# A minibinder against a Streptomyces anti-sigma factor antagonist

The binder covered a patch of helices and neighbouring loops on an anti-sigma factor antagonist from Streptomyces, where nonpolar side chains lay among polar and charged ones. The 94-residue minibinder faced this surface with three strands and a loop.

Target sequence: MHPGARAWQTRGTCPGPNRTGERSEDTVTQSHPAQPGPLSTSYTTADGVRVVTLCGDLDHDARNRVGDLLTPPVGDGPARTVADLTGVTFMDSSGINLLIIAYKAAAASEGWVRVAGAQAPVRRVMDMVGLDAIIRCYPTVDQALAG

Starting binder sequence: SEEKYKKVFKQFVKKEKNYLYNLLENYLKENEDSEDDEEIFNQLRFYDDDGDKYYVLIKISKKKVIFYLWKDGSDDEYKKTFNSVKEAIKFIQQ

Modelled complex:
């Protein structure tokens, strides 16, 4: 396995940092080591489940973009979301609150929120706040989908 | 160590005094007349005077304010509990 110093898989860094506001990071970074990037987001939908992939810090700056991804609009039937946190190494109070809000919204429609790939620091915070009692954590997205 | 954590906690409280005061005071204002005891959470990264990285998690409810502080990568933590928001505010303002 080669420079998998990346947060969440076998190649490259997470795509499109920090902003659903879409500033691509094409700035020169050659003069100093790479900093932890801003959050990037993507999602897919399969069989009524949204799989939201997050990479970077889940913090205040991510709040506006991530909230809508984790809490889809009222639609047909229960809201079901897997939050893939494989690429997330830090989660502040904004990130914690986003997960709580997503849980409450999903529960209101008899849906659910599940977490996949949460690293030890994130799991520790989830345990300390009691989120692990209401949002189950799975090692992989496939396992979270199988539930 | 516990002695180191206590020192770092004091540094954190002093450095973040205004933030902590506003957080706790806003909680009181928003929950002053509510029957519900809503619990909220705030977390910060904190670097001590030596540049070491810590995390602070703050749990706030009407009956309790709890600070958790731990060094990045450690299995242990420091915990400081106050039996009310007003008690925590008094401590912060010292």
């Amino acid at each position: 396995m080669h420079p998998g110093a990346r947060a969440w898989q076998t190649r490259g860094t997470c795509p499109g940092p920090n902003r659903t506001g879409e500033r691509s990071e094409d700035t020169v970074t050659q003069s100093h080591p790479a900093q932890p990037g801003p959050l990037s987001t993507s999602y897919t939908t399969a069989d009524g489940v949204r799989v939201v992939t997050l990479c970077g810090d889940l913090d205040h700056d991510a709040r506006n973009r991530v909230g809508d991804l984790l809490t889809p609009p009222v639609g047909d039937g229960p809201a079901r979301t897997v939050a893939d946190l494989t690429g997330v190494t830090f989660m502040d109070s904004s990130g914690i609150n986003l997960l709580i809000i997503a849980y409450k919204a999903a529960a209101a429609s008899e849906g659910w929120v599940r977490v996949a790939g949460a690293q030890a620091p994130v799991r520790r915070v989830m345990d300390m706040v009691g989120l692990d009692a209401i949002i189950r954590c799975y090692p992989t997205v496939d396992q979270a989908l199988a539930g | 160590s516990e002695e180191k954590y206590k020192k770092v906690f004091k540094q954190f409280v002093k450095k973040e005094k205004n933030y902590l005061y506003n957080l706790l005071e806003n909680y009181l204002k928003e929950n002053e007349d509510s029957e519900d005891d809503e619990e909220i959470f705030n977390q910060l990264r904190f670097y001590d005077d030596d540049g070491d990285k810590y995390y602070v998690l703050i749990k706030i409810s009407k009956k309790k304010v709890i600070f958790y502080l731990w060094k990045d990568g450690s299995d242990d933590e420091y915990k400081k509990t106050f039996n009310s928001v007003k008690e925590a505010i008094k401590f912060i303002q010292q």

Binding was never measured, and all structures and effects described here came from a structure prediction model. In each round, a script mutated the current lead, meaning the best design up to that point, and the variant was compared with it.

## The strands facing target Ser93, Arg124 and Phe90

Round 1 made Asn42Ser in the binder's first strand, where the asparagine had rested against target Ser93 and hydrogen-bonded to it. Introduced into the binder, the mutation gave a predicted affinity that was conserved, and it was not kept. Ser42 only grazed target Ser93, the pose shifted, and binder Gln43 lost contact with target Val125. The asparagine's hydrogen bond apparently contributed little.

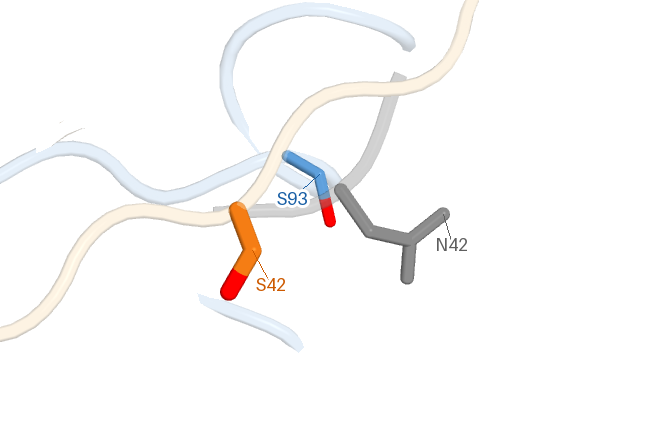
Asn42Ser beside target Ser93, with the old side chain in gray, the new one in orange and the target in blue. In every panel, a dashed line is a polar contact in that particular model; the text counts only contacts that most of the models share.

Round 2 tested Trp70Val/Glu77Asp. The tryptophan, on the third strand, had lain across target Arg124, Val125 and Met128, while the loop glutamate formed a salt bridge with that arginine. What this variant did to predicted binding, relative to the current lead, was reduce it sharply, and it was discarded. It could not be placed reliably on the target. Losing the broad indole ring was a plausible cause, although the shorter reach of aspartate may also have mattered.

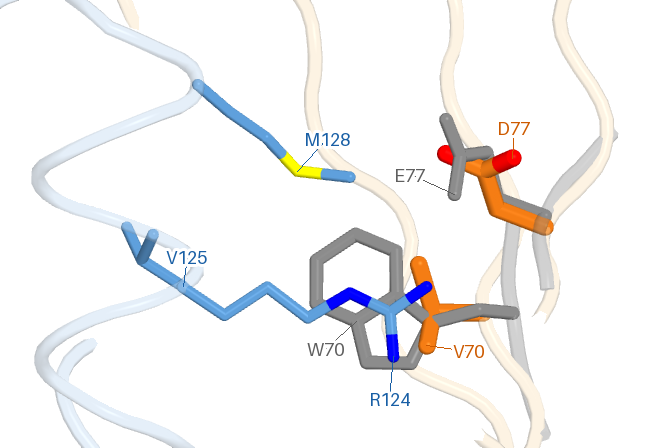
Trp70Val/Glu77Asp laid onto the earlier design's pose, with target Arg124, Val125 and Met128.

Round 3 made Leu44Glu/Tyr55His. Leu44, on the binder's first strand, had only brushed target Phe90, whereas Tyr55, on the second, packed against it. Carrying both mutations, the binder was essentially unchanged in modelled binding, so the current lead stood. Neither new residue held a steady contact with the target, and binder Leu57 came away from target Met128. These contacts seemed dispensable in this design, perhaps because other binder residues still covered the same target side chains.

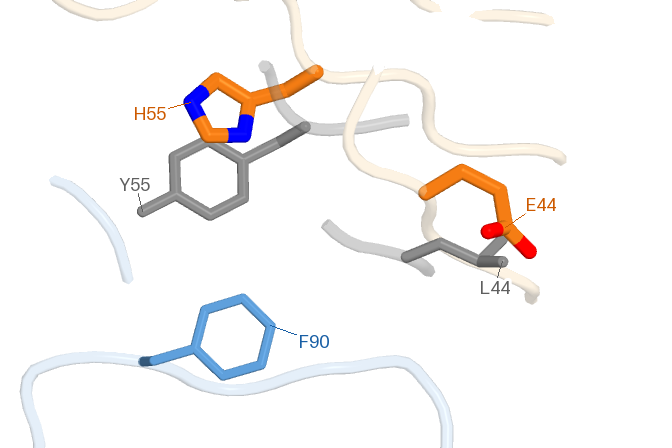
Leu44Glu/Tyr55His with target Phe90.

## The loop at target Arg124 and the surface around target Met128

Round 4 introduced Ser74Lys in the binder loop, where the serine's backbone had hydrogen-bonded to target Arg124. The mutation left the computed affinity about where it was and was not adopted. Lys74 made the same bond, which probably explained the tolerance, since a main-chain contact can survive a change of side chain.

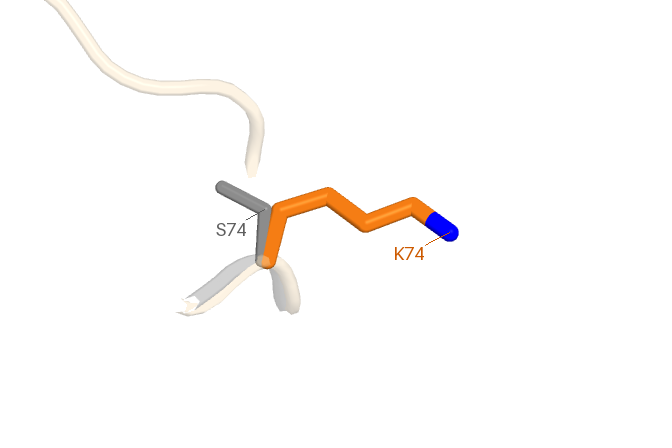
Ser74Lys, with the old binder laid onto the new pose and no target residue near enough to draw.

Round 5 tried Lys59Glu on the second strand, where the lysine had donated a hydrogen bond to the backbone of target Met128. The effect on predicted binding was to reduce it, and the variant was dropped. No dependable pose emerged. Glutamate cannot donate that bond, and its negative charge may have been unwelcome near a backbone carbonyl, so the cost need not have come from the missing bond alone.

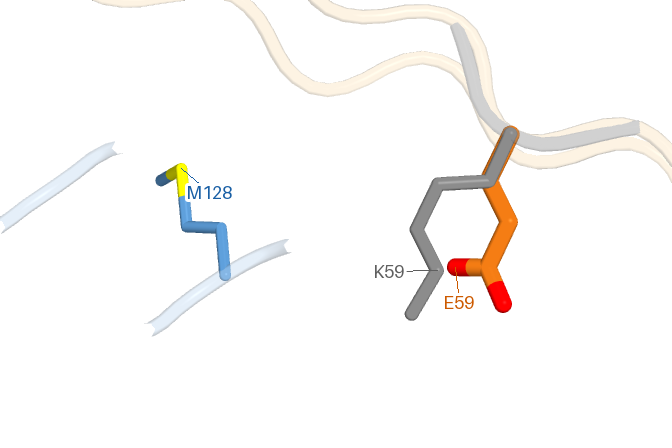
Lys59Glu laid onto the earlier design's pose, with target Met128.

Round 6 made Phe41Leu/Leu57Ala. Binder Phe41 had touched target Ile96 and Val129, and binder Leu57 had touched target Met128 and Val129. With these mutations, the binder was impaired in predicted binding relative to the current lead, which stayed in place. The variant's position on the target was uncertain. Both mutations shrank nonpolar side chains and probably left a hydrophobic patch less well covered, but their effects could not be separated.

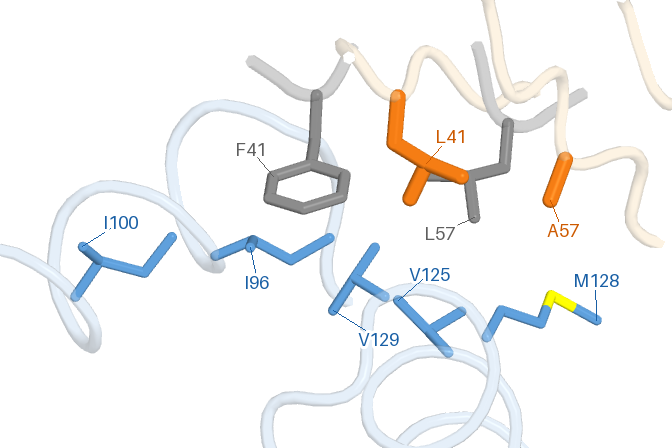
Phe41Leu/Leu57Ala with target Ile96, Ile100, Val125, Met128 and Val129.

## The first and second strands, from target Phe90 to Val129

Round 7 tested Gln43Ser/Lys59Val. The glutamine had leaned on target Phe90 and Val125, and the lysine had bonded to the backbone of target Met128. Together, the mutations gave a modelled affinity that was conserved, and neither was carried forward. In a shifted pose, Ser43 hydrogen-bonded to the backbone of target Met91 and touched target Asp92, while Val59 made no lasting contact. Either the lysine's bond was dispensable when no negative charge replaced it, or a gain from the serine offset its loss.

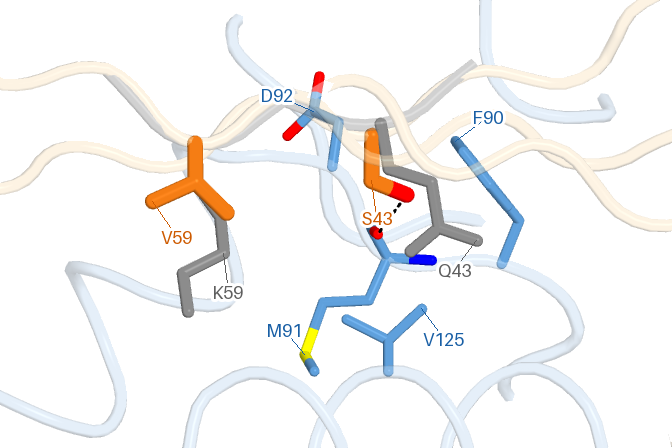
Gln43Ser/Lys59Val, with the old binder laid onto the new pose, near target Phe90, Met91, Asp92 and Val125.

Round 8 made Asn42Asp/Leu44Phe. The asparagine had packed against target Ser93 and hydrogen-bonded to it, and the leucine had skimmed target Phe90. What this variant did to predicted binding was improve it, and it became the current lead. The pose shifted, with Asp42 still bonded to target Ser93 and Phe44 hardly reaching target Phe90. A carboxylate can accept a stronger hydrogen bond than an amide, but the contacts did not clearly explain the gain, and neither mutation could be credited alone.

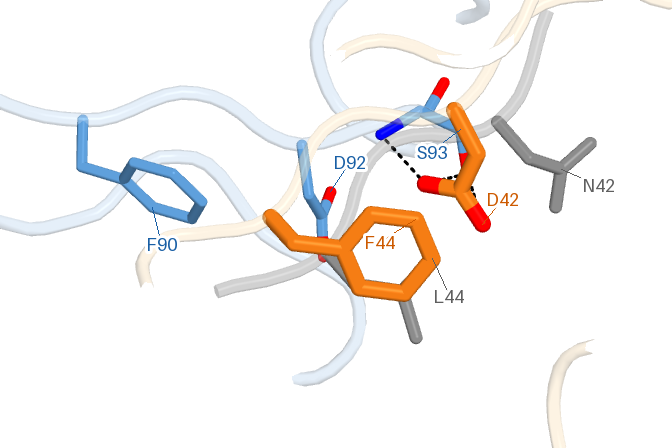
Asn42Asp/Leu44Phe with target Phe90, Asp92 and Ser93.

Round 9 applied Arg45Gly to the new lead. This first-strand arginine had formed a salt bridge with target Asp57 and lain against target Phe90. Carrying glycine there, the binder was impaired in computed binding, so the arginine stayed. Gly45 had no steady target contact, and as the pose moved, binder Tyr55 left target Pro121 and binder Leu57 left target Met128. The arginine probably helped position the sheet, and the flexibility of glycine may also have loosened the strand.

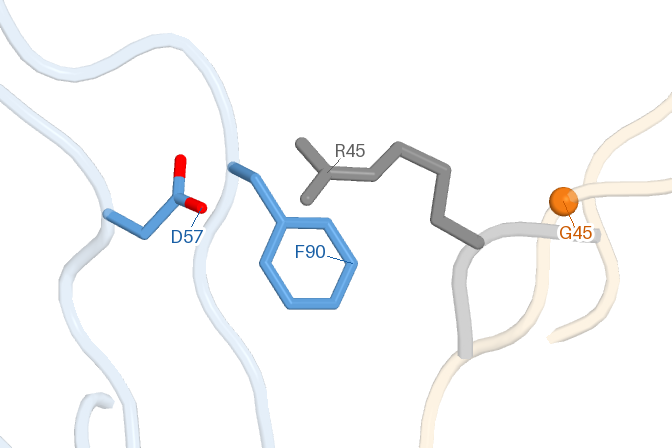
Arg45Gly with target Asp57 and Phe90.

Round 10 tried Tyr55Phe/Leu57Tyr on the second strand. In the current lead, Tyr55 touched target Phe90 and Pro121, and Leu57 touched target Met128 and Val129. The pair gave a predicted affinity that was compromised, and it was set aside. Both new rings kept those partners, but the pose shifted, binder Lys59 lost its bond to the backbone of target Met128, and binder Trp70 parted from target Val125. The bulkier Tyr57 may have pushed its neighbours off the target, though a role for the hydroxyl lost at position 55 was not excluded.

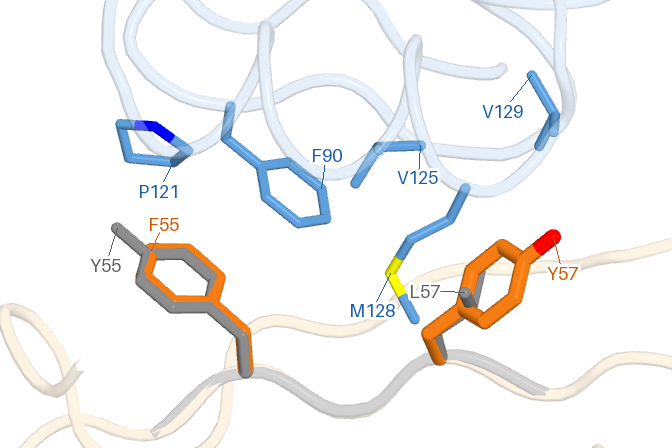
Tyr55Phe/Leu57Tyr, with the old binder laid onto the new pose, near target Phe90, Pro121, Val125, Met128 and Val129.

Round 11 made Gln43Ala, replacing the glutamine that had rested on target Phe90 and Val125. Its effect on predicted binding was a large improvement, and the variant became the current lead, with Asp42 and Phe44 retained. Ala43 only lightly touched target Phe90, Met91, Asp92, Ser93 and Val125. In the shifted pose, binder Asp42 also packed against target Ser93 and bonded to its backbone. A small side chain probably let the strand settle more closely. That reading would fit round 7 if the benefit of serine had been masked by Lys59Val or limited by its polar hydroxyl.

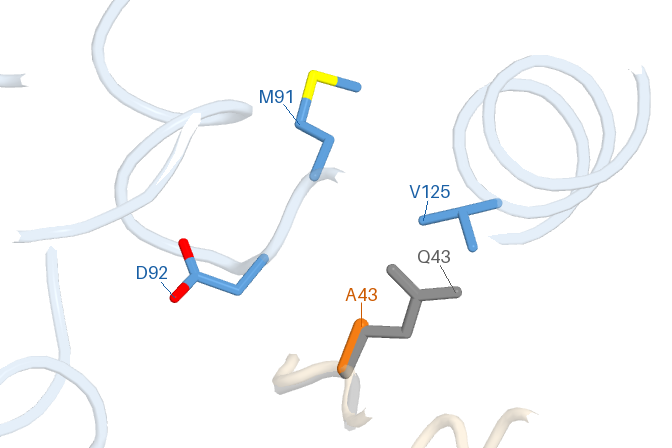
Gln43Ala, with the old binder laid onto the new pose, near target Met91, Asp92 and Val125.

## The periphery and the edge at target Ser93

Round 12 tested Asp48Ser/Lys53Leu, on the first and second strands, where neither original residue had steadily touched the target. Carrying the pair, the binder was about equal to the current lead in expected binding, and the mutations were not kept. The pose shifted, but the new residues also lacked steady contacts, which likely explained why removing these charges mattered little.

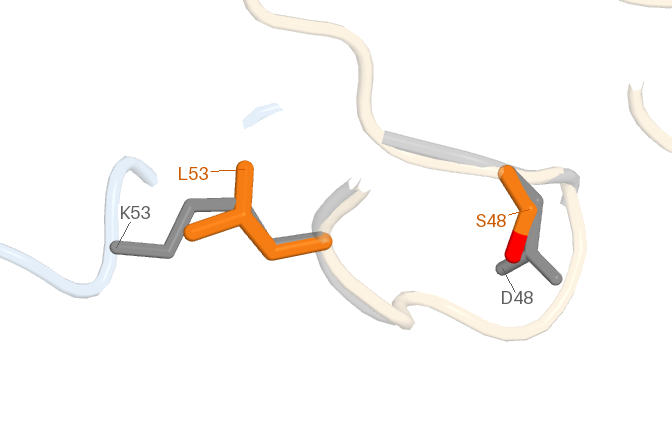
Asp48Ser/Lys53Leu, with the old binder laid onto the new pose and no target residue near enough to draw.

Round 13 made Leu23Asn/Asp42Glu. Leu23, in the binder's first helix, had no consistent target contact, while Asp42 engaged both the side chain and backbone of target Ser93. Introduced together, the mutations conserved the predicted affinity, and the current lead stood. Asn23 stayed out of the interface. In a shifted pose, Glu42 kept only the side-chain hydrogen bond, and binder Ala43 gained packing against target Asp92. This edge seemed able to accommodate either acidic residue.

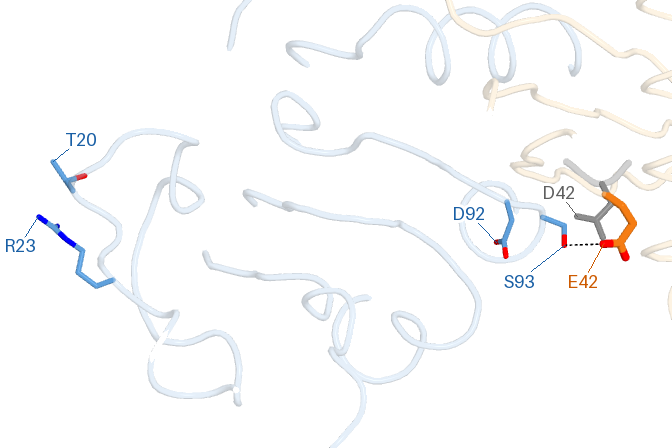
Asp42Glu with target Thr20, Arg23, Asp92 and Ser93.

## The binder's sheet face and first helix

Round 14 tried Arg45Glu/Leu57Gln. The arginine had paired with target Asp57 and touched target Phe90, and the leucine had covered target Met128 and Val129. What the variant did to modelled binding was reduce it greatly, and it was rejected. No trustworthy pose was found. Glu45 would face a like charge, and Gln57 would set a polar amide on a nonpolar surface, so either or both could have caused the loss.

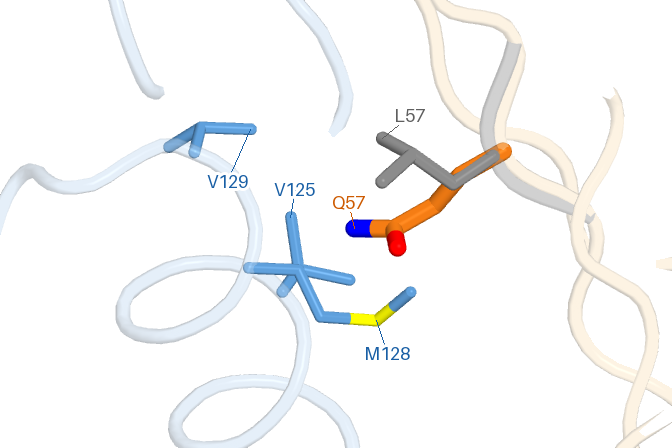
Leu57Gln laid onto the earlier design's pose, with target Val125, Met128 and Val129.

Round 15 introduced Glu16Ser in the first helix, where the glutamate had made no persistent contact with the target. With serine there, the binder was effectively unchanged in predicted binding, and the mutation was not retained. The pose moved, but Ser16 found no steady partner either, suggesting that the position contributed little.

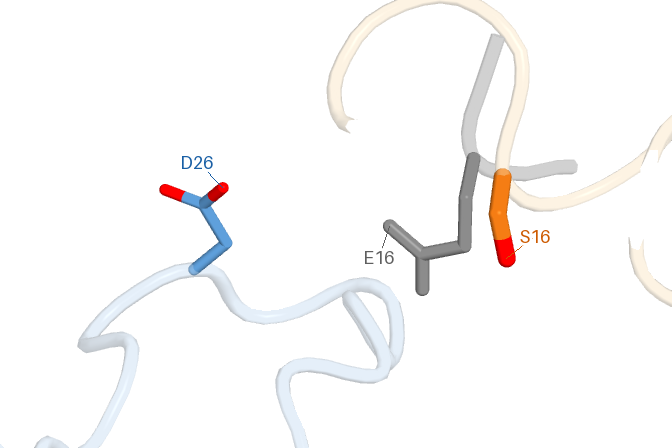
Glu16Ser with target Asp26.

Round 16 made Trp70Leu, replacing the ring that had spanned target Arg124, Val125 and Met128. The mutation gave a computed affinity that was severely compromised, and the tryptophan stayed. The variant had no well-defined pose. Leucine is hydrophobic too, so the size and flat face of the indole were probably what mattered. This agreed with round 2 and showed that a change at position 70 alone could cause a large predicted loss.

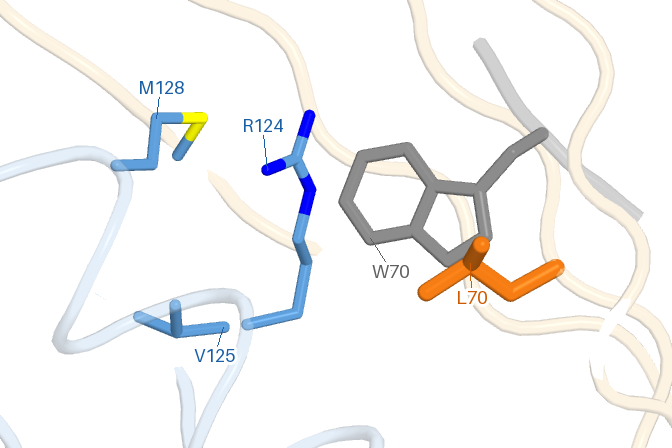
Trp70Leu with target Arg124, Val125 and Met128.

## The whole interface

The best design was the lead from round 11, carrying Asn42Asp/Gln43Ala/Leu44Phe. Its predicted binding was far better than that of the starting binder, and its interface was modelled with confidence.

Final binder sequence: SEEKYKKVFKQFVKKEKNYLYNLLENYLKENEDSEDDEEIFDAFRFYDDDGDKYYVLIKISKKKVIFYLWKDGSDDEYKKTFNSVKEAIKFIQQ

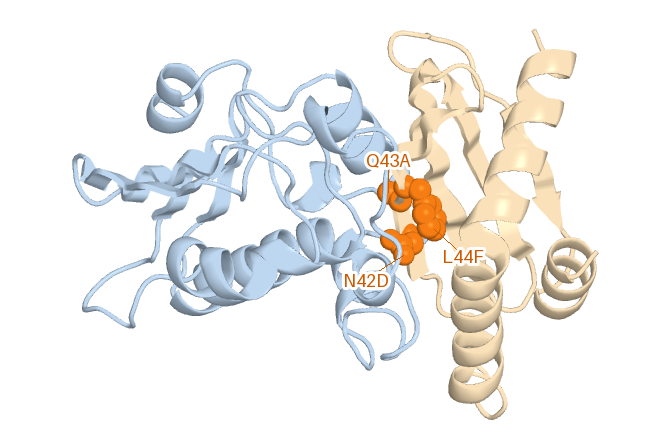
The final complex, with the target in pale blue, the binder in pale orange and the side chains that differ from the start as orange spheres.

The predictions favored nonpolar cover over target Val125, Met128 and Val129, with tryptophan at binder position 70 and leucine at 57, flanked by binder Phe41 and the untested Tyr68. Variants with alanine, tyrosine or glutamine at 57 all fared worse, though each carried a second mutation. Around this patch, the models favored binder Arg45 against target Asp57 and Phe90, while the binder loop held target Arg124 through its backbone and Glu77.

On the binder's first strand, the clearest predicted gain came from a small side chain, alanine, at position 43. Either acidic residue at 42 suited target Ser93, although the benefit of aspartate was never separated from that of Phe44. Mutations away from the interface made little difference. The changes to avoid, according to the predictions, were replacing binder Trp70 with a smaller aliphatic residue, removing or reversing the charge at 45, putting glutamate at 59 and, less certainly, altering the size or polarity of binder Leu57.